# Mutating a nanobody against a plant ubiquitin-like domain

The target, a ubiquitin-like domain-containing protein from land plants: MAMYIRVKRDKATYFIQCDPTEKVLEIKQKLHVLIDKPVNDQRLFLMPNGEVLDDSKSLADQKVENDAVVALTLRKG

The starting nanobody: QVQLVESGGGLVQVGGSLRLSCVVSGSDFEDSIMGWYRQAPGKRREMVADIFSSGFTLYAGSVKGRFTISRDNAKKTSYLQMNNVKPEDTGVYYCRLLESDKYWGQGTQVTVSS

The predicted pose of the binder on its target:
């Protein structure tokens, strides 16, 4: 079942096509390709509550729904 | 190190207004998400509002239209303007920063009296 999430960083929004069974790591790998930021530098938070998304769990397991807002921040240094 | 300091809490009458401030130090504040949360006695901490560095905002349904979150990036400060307050708005209000990690302030008490 296809879905989309809205990954927001600064002033940019990336619409990421995905499947609920995908792990968050796979989302980070798509972002690596799209914005050239390594997976290990990425932190993803499910908004509005700011829950940290676990790389090893699926979107569905973490209650990430279609059209969800996901904040992306990057490790510094 | 990152520190968040809330201020502006206090006693406010039902229907009144109060403005909370959160000053951030130890962070460049850019590319960050600020938020305000609250916790009433015996209840779980709940989201109130979020604001992205871009100005994009999210609000809990219970405060939409009454509260306004804002930020001043030059001052590394977030504000929560609370208007038309209700008794259920009573609680400890915490600011929160999402950057490289999640950081919390110490909280400021807001008490709404009749």
């Amino acid at each position: 079942m296809a879905m989309y999430i809205r990954v927001k960083r600064d002033k940019a929004t990336y619409f990421i096509q995905c499947d609920p069974t995908e792990k968050v790591l796979e989302i980070k790998q798509k972002l690596h390709v799209l914005i050239d930021k390594p997976v290990n530098d990425q932190r993803l938070f499910l908004m509005p509550n700011g829950e940290v998304l676990d790389d090893s769990k699926s979107l569905a397991d973490q209650k990430v729904e279609n059209d969800a807002v996901v904040a992306l921040t990057l490790r510094k240094g | 190190q990152v520190q968040l300091v809330e201020s502006g809490g206090g006693l406010v009458q039902v229907g009144g207004s109060l403005r909370l401030s959160c000053v951030v130090s130890g962070s460049d504040f850019e590319d960050s998400i600020m938020g305000w949360y609250r916790q009433a006695p015996g209840k779980r901490r709940e989201m109130v509002a979020d604001i992205f560095s871009s100005g994009f905002t999210l609000y809990a349904g219970s405060v939409k239209g009454r509260f306004t979150i804002s930020r001043d990036n030059a001052k590394k400060t977030s504000y929560l303007q609370m208007n038309n307050v209700k008794p259920e708005d009573t609680g400890v209000y915490y600011c929160r920063l999402l950057e490289s990690d999640k950081y919390w302030g110490q909280g400021t008490q807001v008490t709404v009296s009749s």

The site is a sheet face on the target, with Phe45, Val69 and Ala71 on strands and Met47 and Pro48 in an adjoining loop. Around this nonpolar surface lie Lys8, Asp10, Lys11, Arg43, Thr73 and Lys76. The binder meets it with all three CDRs and some framework. Numbering is sequential along each chain, not by an antibody scheme.

Every structure and binding effect here is a computer prediction, with nothing measured. Each round mutates the best design so far, called the parent, and is compared with it.

## Across the CDR loops

Round 1 is D28Q/D50K/E99A, and the binder bearing it is predicted to bind much less strongly. In the parent, binder Asp28 forms a salt bridge with target Lys76, Asp50 lies against target Met47, and the Glu99 backbone hydrogen-bonds to target Thr73. The variant has no reliable pose. Trading three acids for two neutral residues and a lysine may suit this lysine-rimmed site poorly.

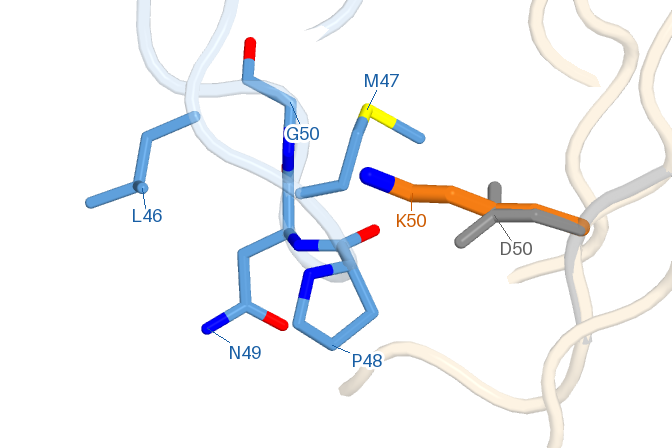
D50K overlaid on the parent's pose near target Met47, Pro48 and Asn49, with the old side chain gray, the new one orange and target residues blue. These views use one predicted model apiece and draw its polar contacts as dashes; the text goes by what most predictions agree on, which may be fewer bonds.

Round 2 is F52Y/S54G/D101N, and predicted binding stays about level. Binder Tyr52 keeps the phenylalanine's contacts with target Lys8 and Ala71 but swaps Met47 for Asp10. Gly54 gives up serine's packing on target Lys11 for a backbone hydrogen bond to Asp10, and position 101 remains peripheral. Gains and losses elsewhere may also cancel out. The parent stays.

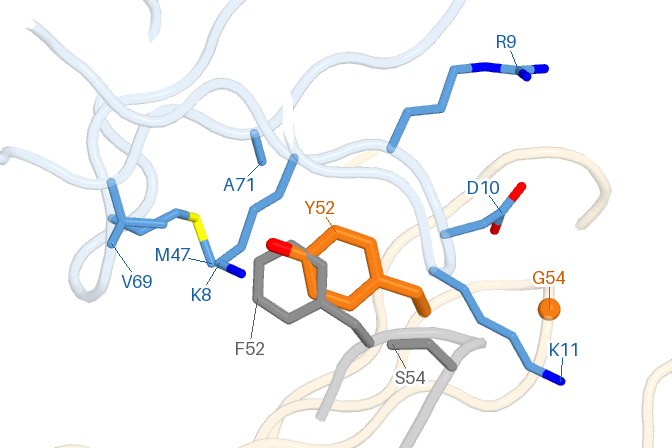
F52Y and S54G beside target Lys8, Asp10, Lys11, Met47 and Ala71.

Round 3 brings E30L/I33T/F56L, with which the complex is expected to be far less stable. Binder Glu30 only grazes target Lys76 in the parent, whereas Ile33 sits on target Ala71 and Phe56 on target Lys8. No dependable pose emerges. A more polar residue at 33 or the missing ring at 56 could be responsible.

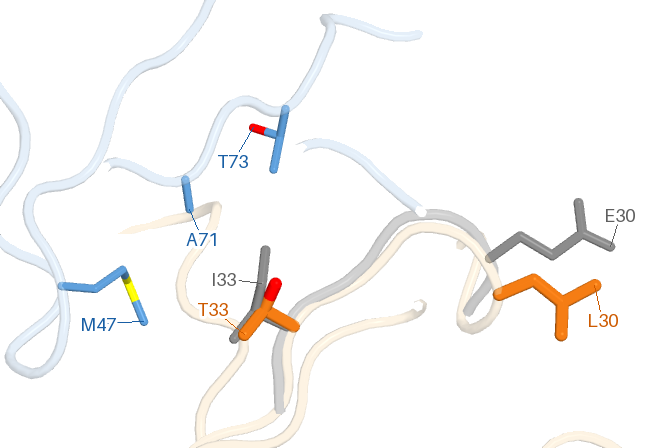
I33T and E30L overlaid on the parent's pose, with target Met47, Ala71 and Thr73.

Round 4 is D28Y/S54T/L98F, which per the model probably lowers affinity sharply. It removes the acid paired with target Lys76, adds a branch beside target Lys11, and enlarges binder Leu98, which rests on target Phe45 and Met47. A rigid ring may not fit there, but the pose is too uncertain to tell.

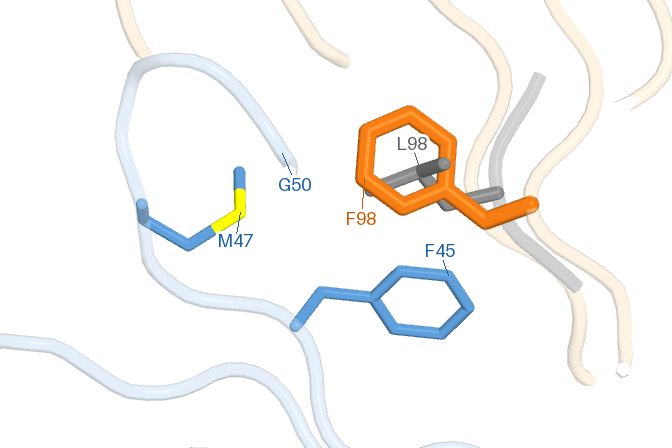
L98F with target Phe45, Met47 and Gly50.

## The Lys8 side and the Arg43 side

Round 5 tests F56S alone, and the binder is predicted to bind much more weakly. The parent's Phe56 lies against target Lys8, and with serine the binder finds no convincing placement. A lysine has a long hydrocarbon stem that a ring can cover, and serine is probably too small and polar to substitute.

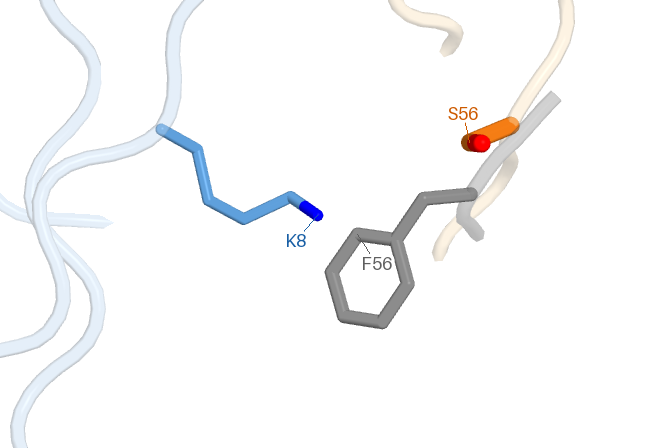
F56S next to target Lys8.

Round 6 is D101A, and the computed direction for binding is downward. Binder Asp101 only brushes target Arg43, yet the alanine variant has no trustworthy pose. So light a contact does not explain the result.

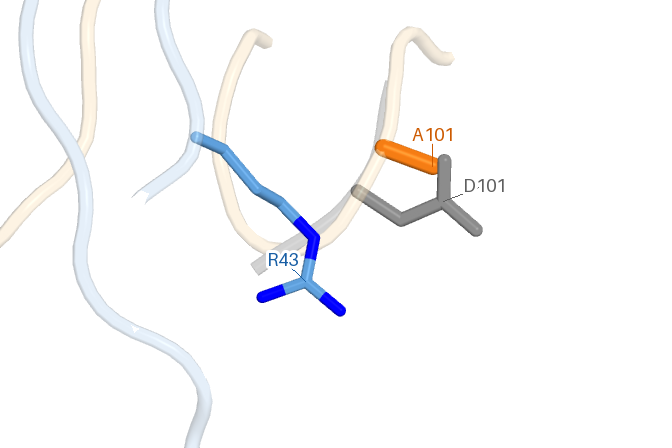
D101A next to target Arg43.

Round 7 introduces D50E/L98M/S100L, and the complex is expected to be less stable. The mutations lengthen the binder's acid beside target Met47, put a more flexible chain over target Phase45's hydrophobic patch, and add bulk where the Ser100 backbone hydrogen-bonds to target Arg43. The pose is unresolved, so any of them could be the cause.

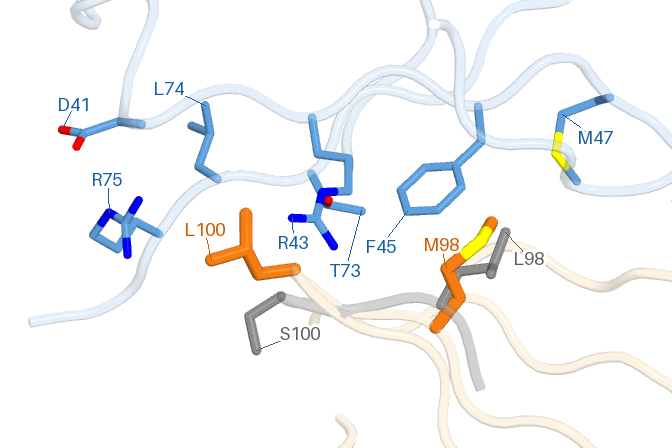
L98M and S100L with target Arg43, Phe45, Met47 and Thr73.

Round 8 is I33V/F56N/R96N, which the model suggests greatly lowers affinity. It trims the binder side chain on target Ala71, replaces the ring on target Lys8 with an amide, and shortens Arg96, which skims the target's Met47 to Gly50 loop. There is no credible pose. Given round 5, losing Phe56 may be enough to account for this.

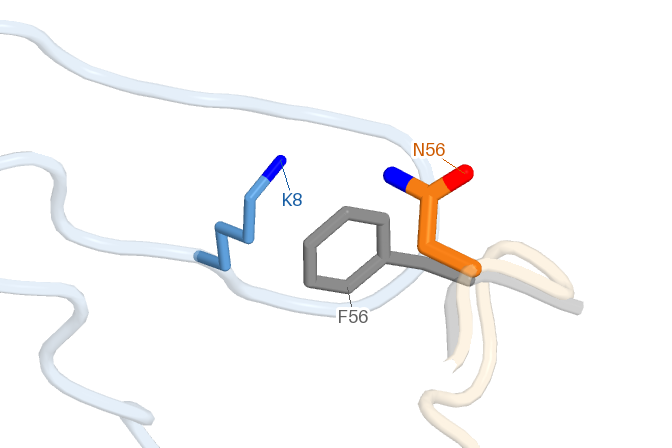
F56N overlaid on the parent's pose beside target Lys8.

## CDR2 on the sheet face

Round 9 is L58M, and the binder carrying it is predicted to bind more strongly. Binder Leu58 rests on target Pro48, and methionine keeps that contact while also reaching target Val69. Its longer, unbranched chain apparently covers more nonpolar surface, outweighing a lost hydrogen bond from binder Ser53 to target Asp10. This becomes the parent.

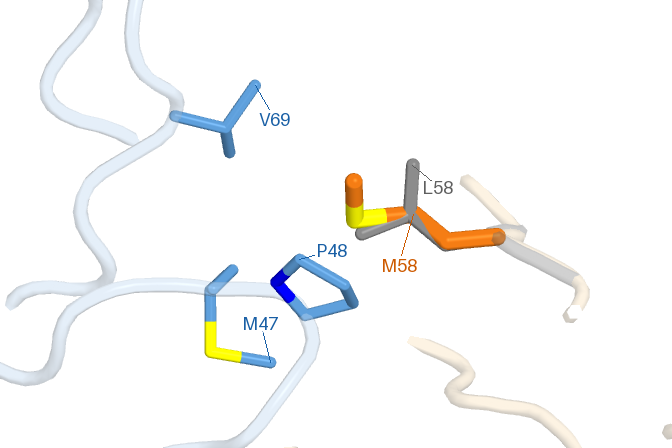
L58M with target Met47, Pro48 and Val69.

Round 10 is F56P, and predicted binding heads steeply down. Proline leaves target Lys8 and hardly touches Asp10. Binder Phe52 shifts from target Met47 toward Asp10, and Ile33 comes off target Ala71. New hydrogen bonds from binder Asp31 and Ser53 do not compensate, which suggests that the ring supports the packing around it too.

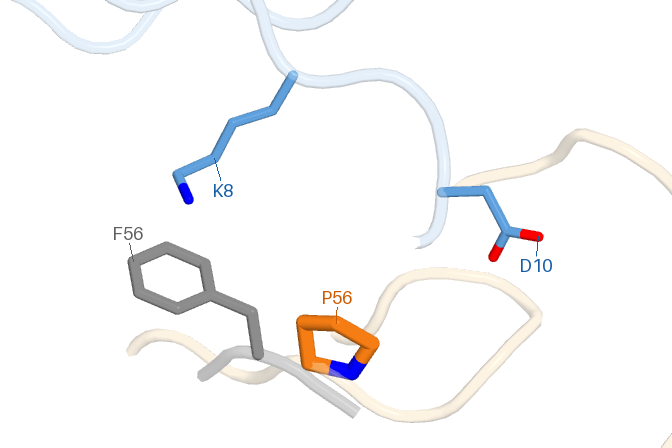
F56P with target Lys8 and Asp10.

Round 11 repeats F56S on the Met58 parent, and the complex is expected to be far less stable. The ring on target Lys8 is gone and no clear pose forms. The added reach at binder position 58 does not seem to replace it.

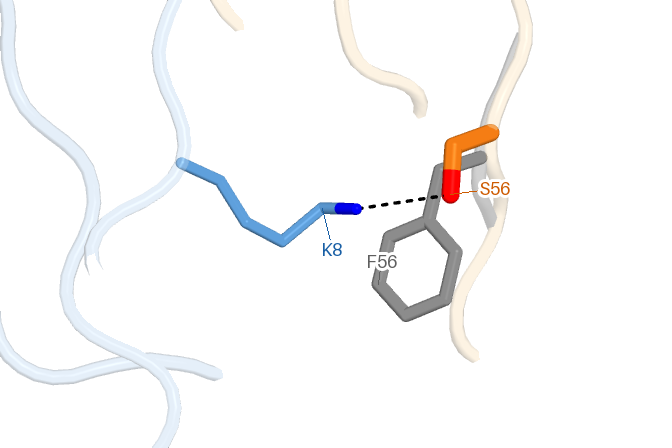
F56S beside target Lys8 in the Met58 background.

## CDR3 around Phe45 and Arg43

Round 12 is E99S/S100D/K102P, which per the model probably boosts affinity. Binder positions 99 and 100 keep their backbone hydrogen bonds to target Thr73 and Arg43, though 99 stops leaning on target Lys76. Pro102 trades lysine's hydrogen bond to the target Gly50 backbone for packing on target Phe45 and Val52. Binder Arg96 now bonds to the target Asn49 backbone, and Asp101 pairs with target Arg43. The proline may both extend the hydrophobic contact and stiffen the loop, but its share is not isolated. All three mutations carry forward.

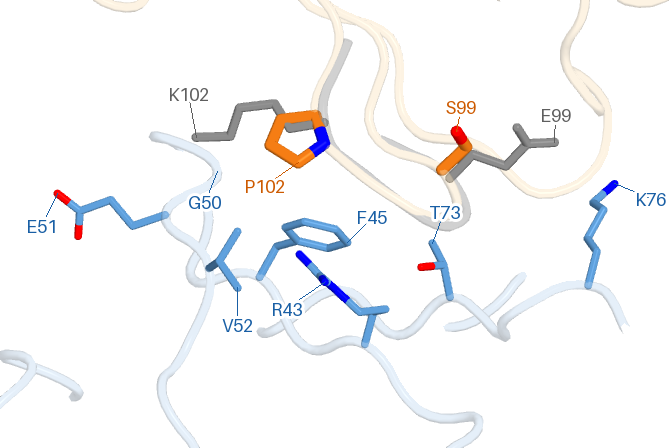
K102P and E99S with target Arg43, Phe45, Val52, Thr73 and Lys76.

Round 13 is D50V/S99Y/D101N, and this binder is predicted to bind much less strongly. Binder Val50 still touches target Met47, and Tyr99 keeps the Thr73 bond while adding one to the target Lys76 backbone. Asn101 loses the salt bridge to target Arg43. Binder Ile33 moves from target Ala71 to Thr73, and Met58 leaves Val69, so disturbed central packing may be the cost.

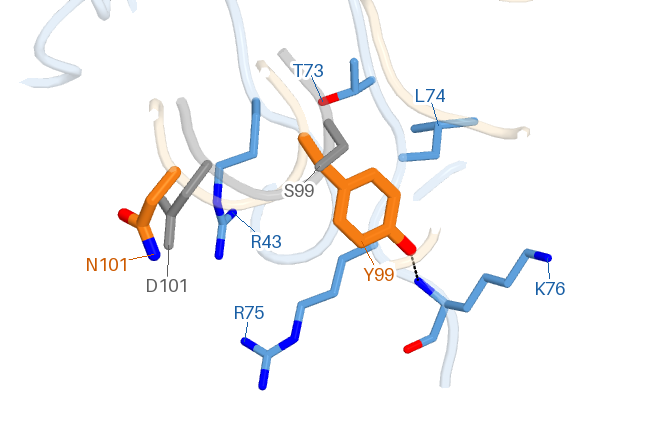
S99Y and D101N with target Arg43, Thr73 and Lys76.

Round 14 is D101K, and computed binding shows no real movement. The salt bridge to target Arg43 disappears, binder Lys101 just grazes target Phe45, and binder Asp28 also loses its pairing with target Lys76. These bridges therefore look dispensable here, and losing the one at 101 is unlikely to explain round 13 alone. The parent is kept.

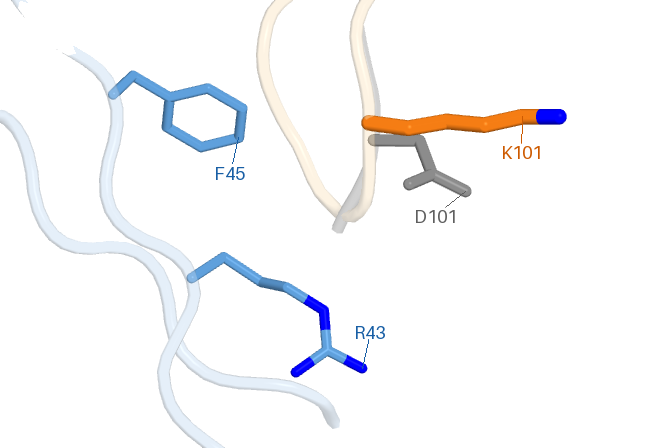
D101K with target Arg43 and Phe45.

## CDR1 and CDR2 near the Asp10 loop

Round 15 brings D31W/F52Y/F56K, with which the complex is expected to be far less stable. Binder Asp31 only skirts target Arg9, Asp10 and Thr73, while Phe52 covers target Lys8, Met47 and Ala71. The variant has no reliable pose. Tyr52 is tolerated in round 2's combination, so the likelier culprits are the bulky tryptophan and the lysine that replaces the ring beside target Lys8.

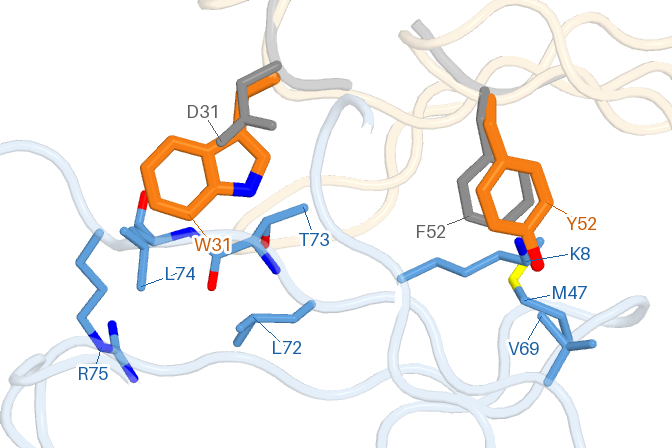
D31W and F52Y overlaid on the parent's pose, with target Lys8, Met47, Val69 and Thr73.

Round 16 is D31Y/F52M/S53G, which the model suggests cuts affinity heavily. Binder Phe56 remains, but the neighboring ring over target Lys8, Met47 and Ala71 is lost. Position 31 grows, and Ser53, only lightly touching target Asp10, becomes a flexible glycine. With no well-defined pose, the need for a ring at 52 remains an inference.

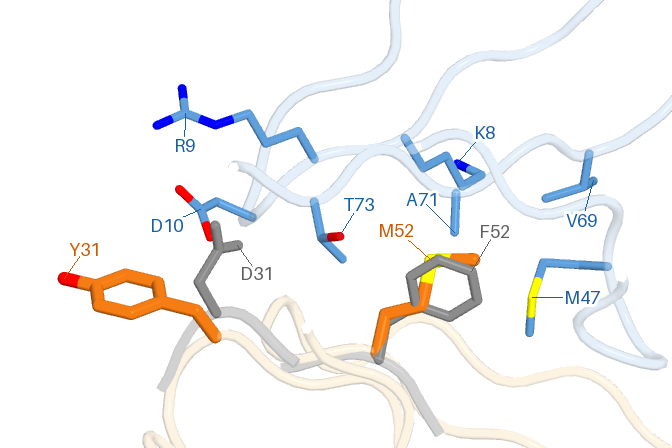
F52M and D31Y with target Lys8, Arg9, Asp10, Met47 and Ala71.

Round 17 is D31S/S54E/R96K, and the binder bearing it is predicted to bind more strongly. Binder Glu54 keeps serine's packing on target Lys11 and adds a salt bridge to target Lys8. Ser31 removes a negative charge near target Asp10, while Lys96 gives up arginine's bond to the target Asn49 backbone. Binder Phe52 and Phe56 both reach target Val69, and the Ser53 backbone bonds to target Lys11, although the Asp28 and Ile33 contacts are lost. Better charge matching is a plausible reason, but no mutation is tested alone. All three are kept.

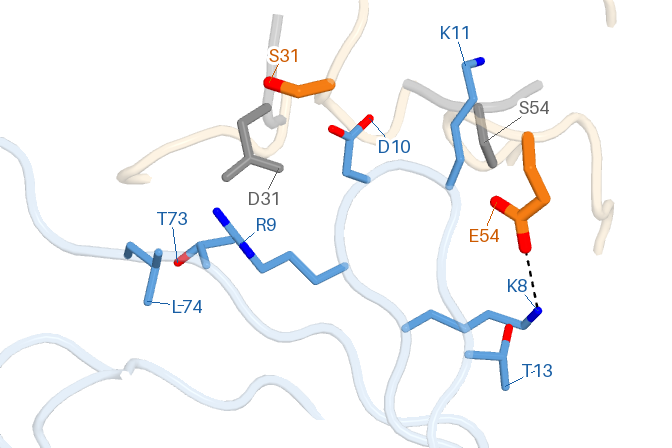
S54E and D31S with target Lys8, Arg9, Asp10 and Lys11.

## What this target wants

The best design overall is round 17's, carrying D31S/S54E/L58M/R96K/E99S/S100D/K102P. It has a confidently modelled interface and is predicted to bind far better than the start.

Its sequence: QVQLVESGGGLVQVGGSLRLSCVVSGSDFESSIMGWYRQAPGKRREMVADIFSEGFTMYAGSVKGRFTISRDNAKKTSYLQMNNVKPEDTGVYYCKLLSDDPYWGQGTQVTVSS

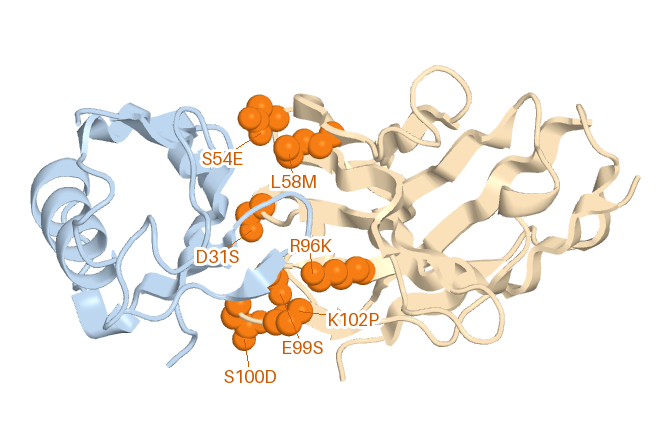
The final complex, with the target pale blue, the binder pale orange and side chains that differ from the start as orange spheres.

The predictions favor a hydrophobic CDR2 surface: binder Phe52 and Phe56 over target Lys8 and Val69, and a long, flexible Met58 spanning target Met47, Pro48 and Val69. Positions 56 and 58 have the clearest support, since both are tested alone. In the binder framework, Tyr37 hydrogen-bonds to the target backbone at Pro48 and Asn49, and Met47 rests on target Pro48, though neither is varied.

In CDR3, they favor binder Leu98 and Pro102 against target Phe45, with the backbone at 100 bonding to target Arg43 and Thr73. At the rim, they favor an acid at binder position 54 near target Lys8 and Lys11, and a small neutral residue at 31 near target Asp10. Support for these comes only from combined mutations.

They argue most clearly against giving up the binder's ring at 56, and also against alanine at 101. More tentatively, avoid large aromatics at 31 or 98, a nonaromatic residue at 52, and replacing Asp50. The salt bridges to target Arg43 and Lys76 appear less important to predicted binding than keeping the nonpolar sheet face covered.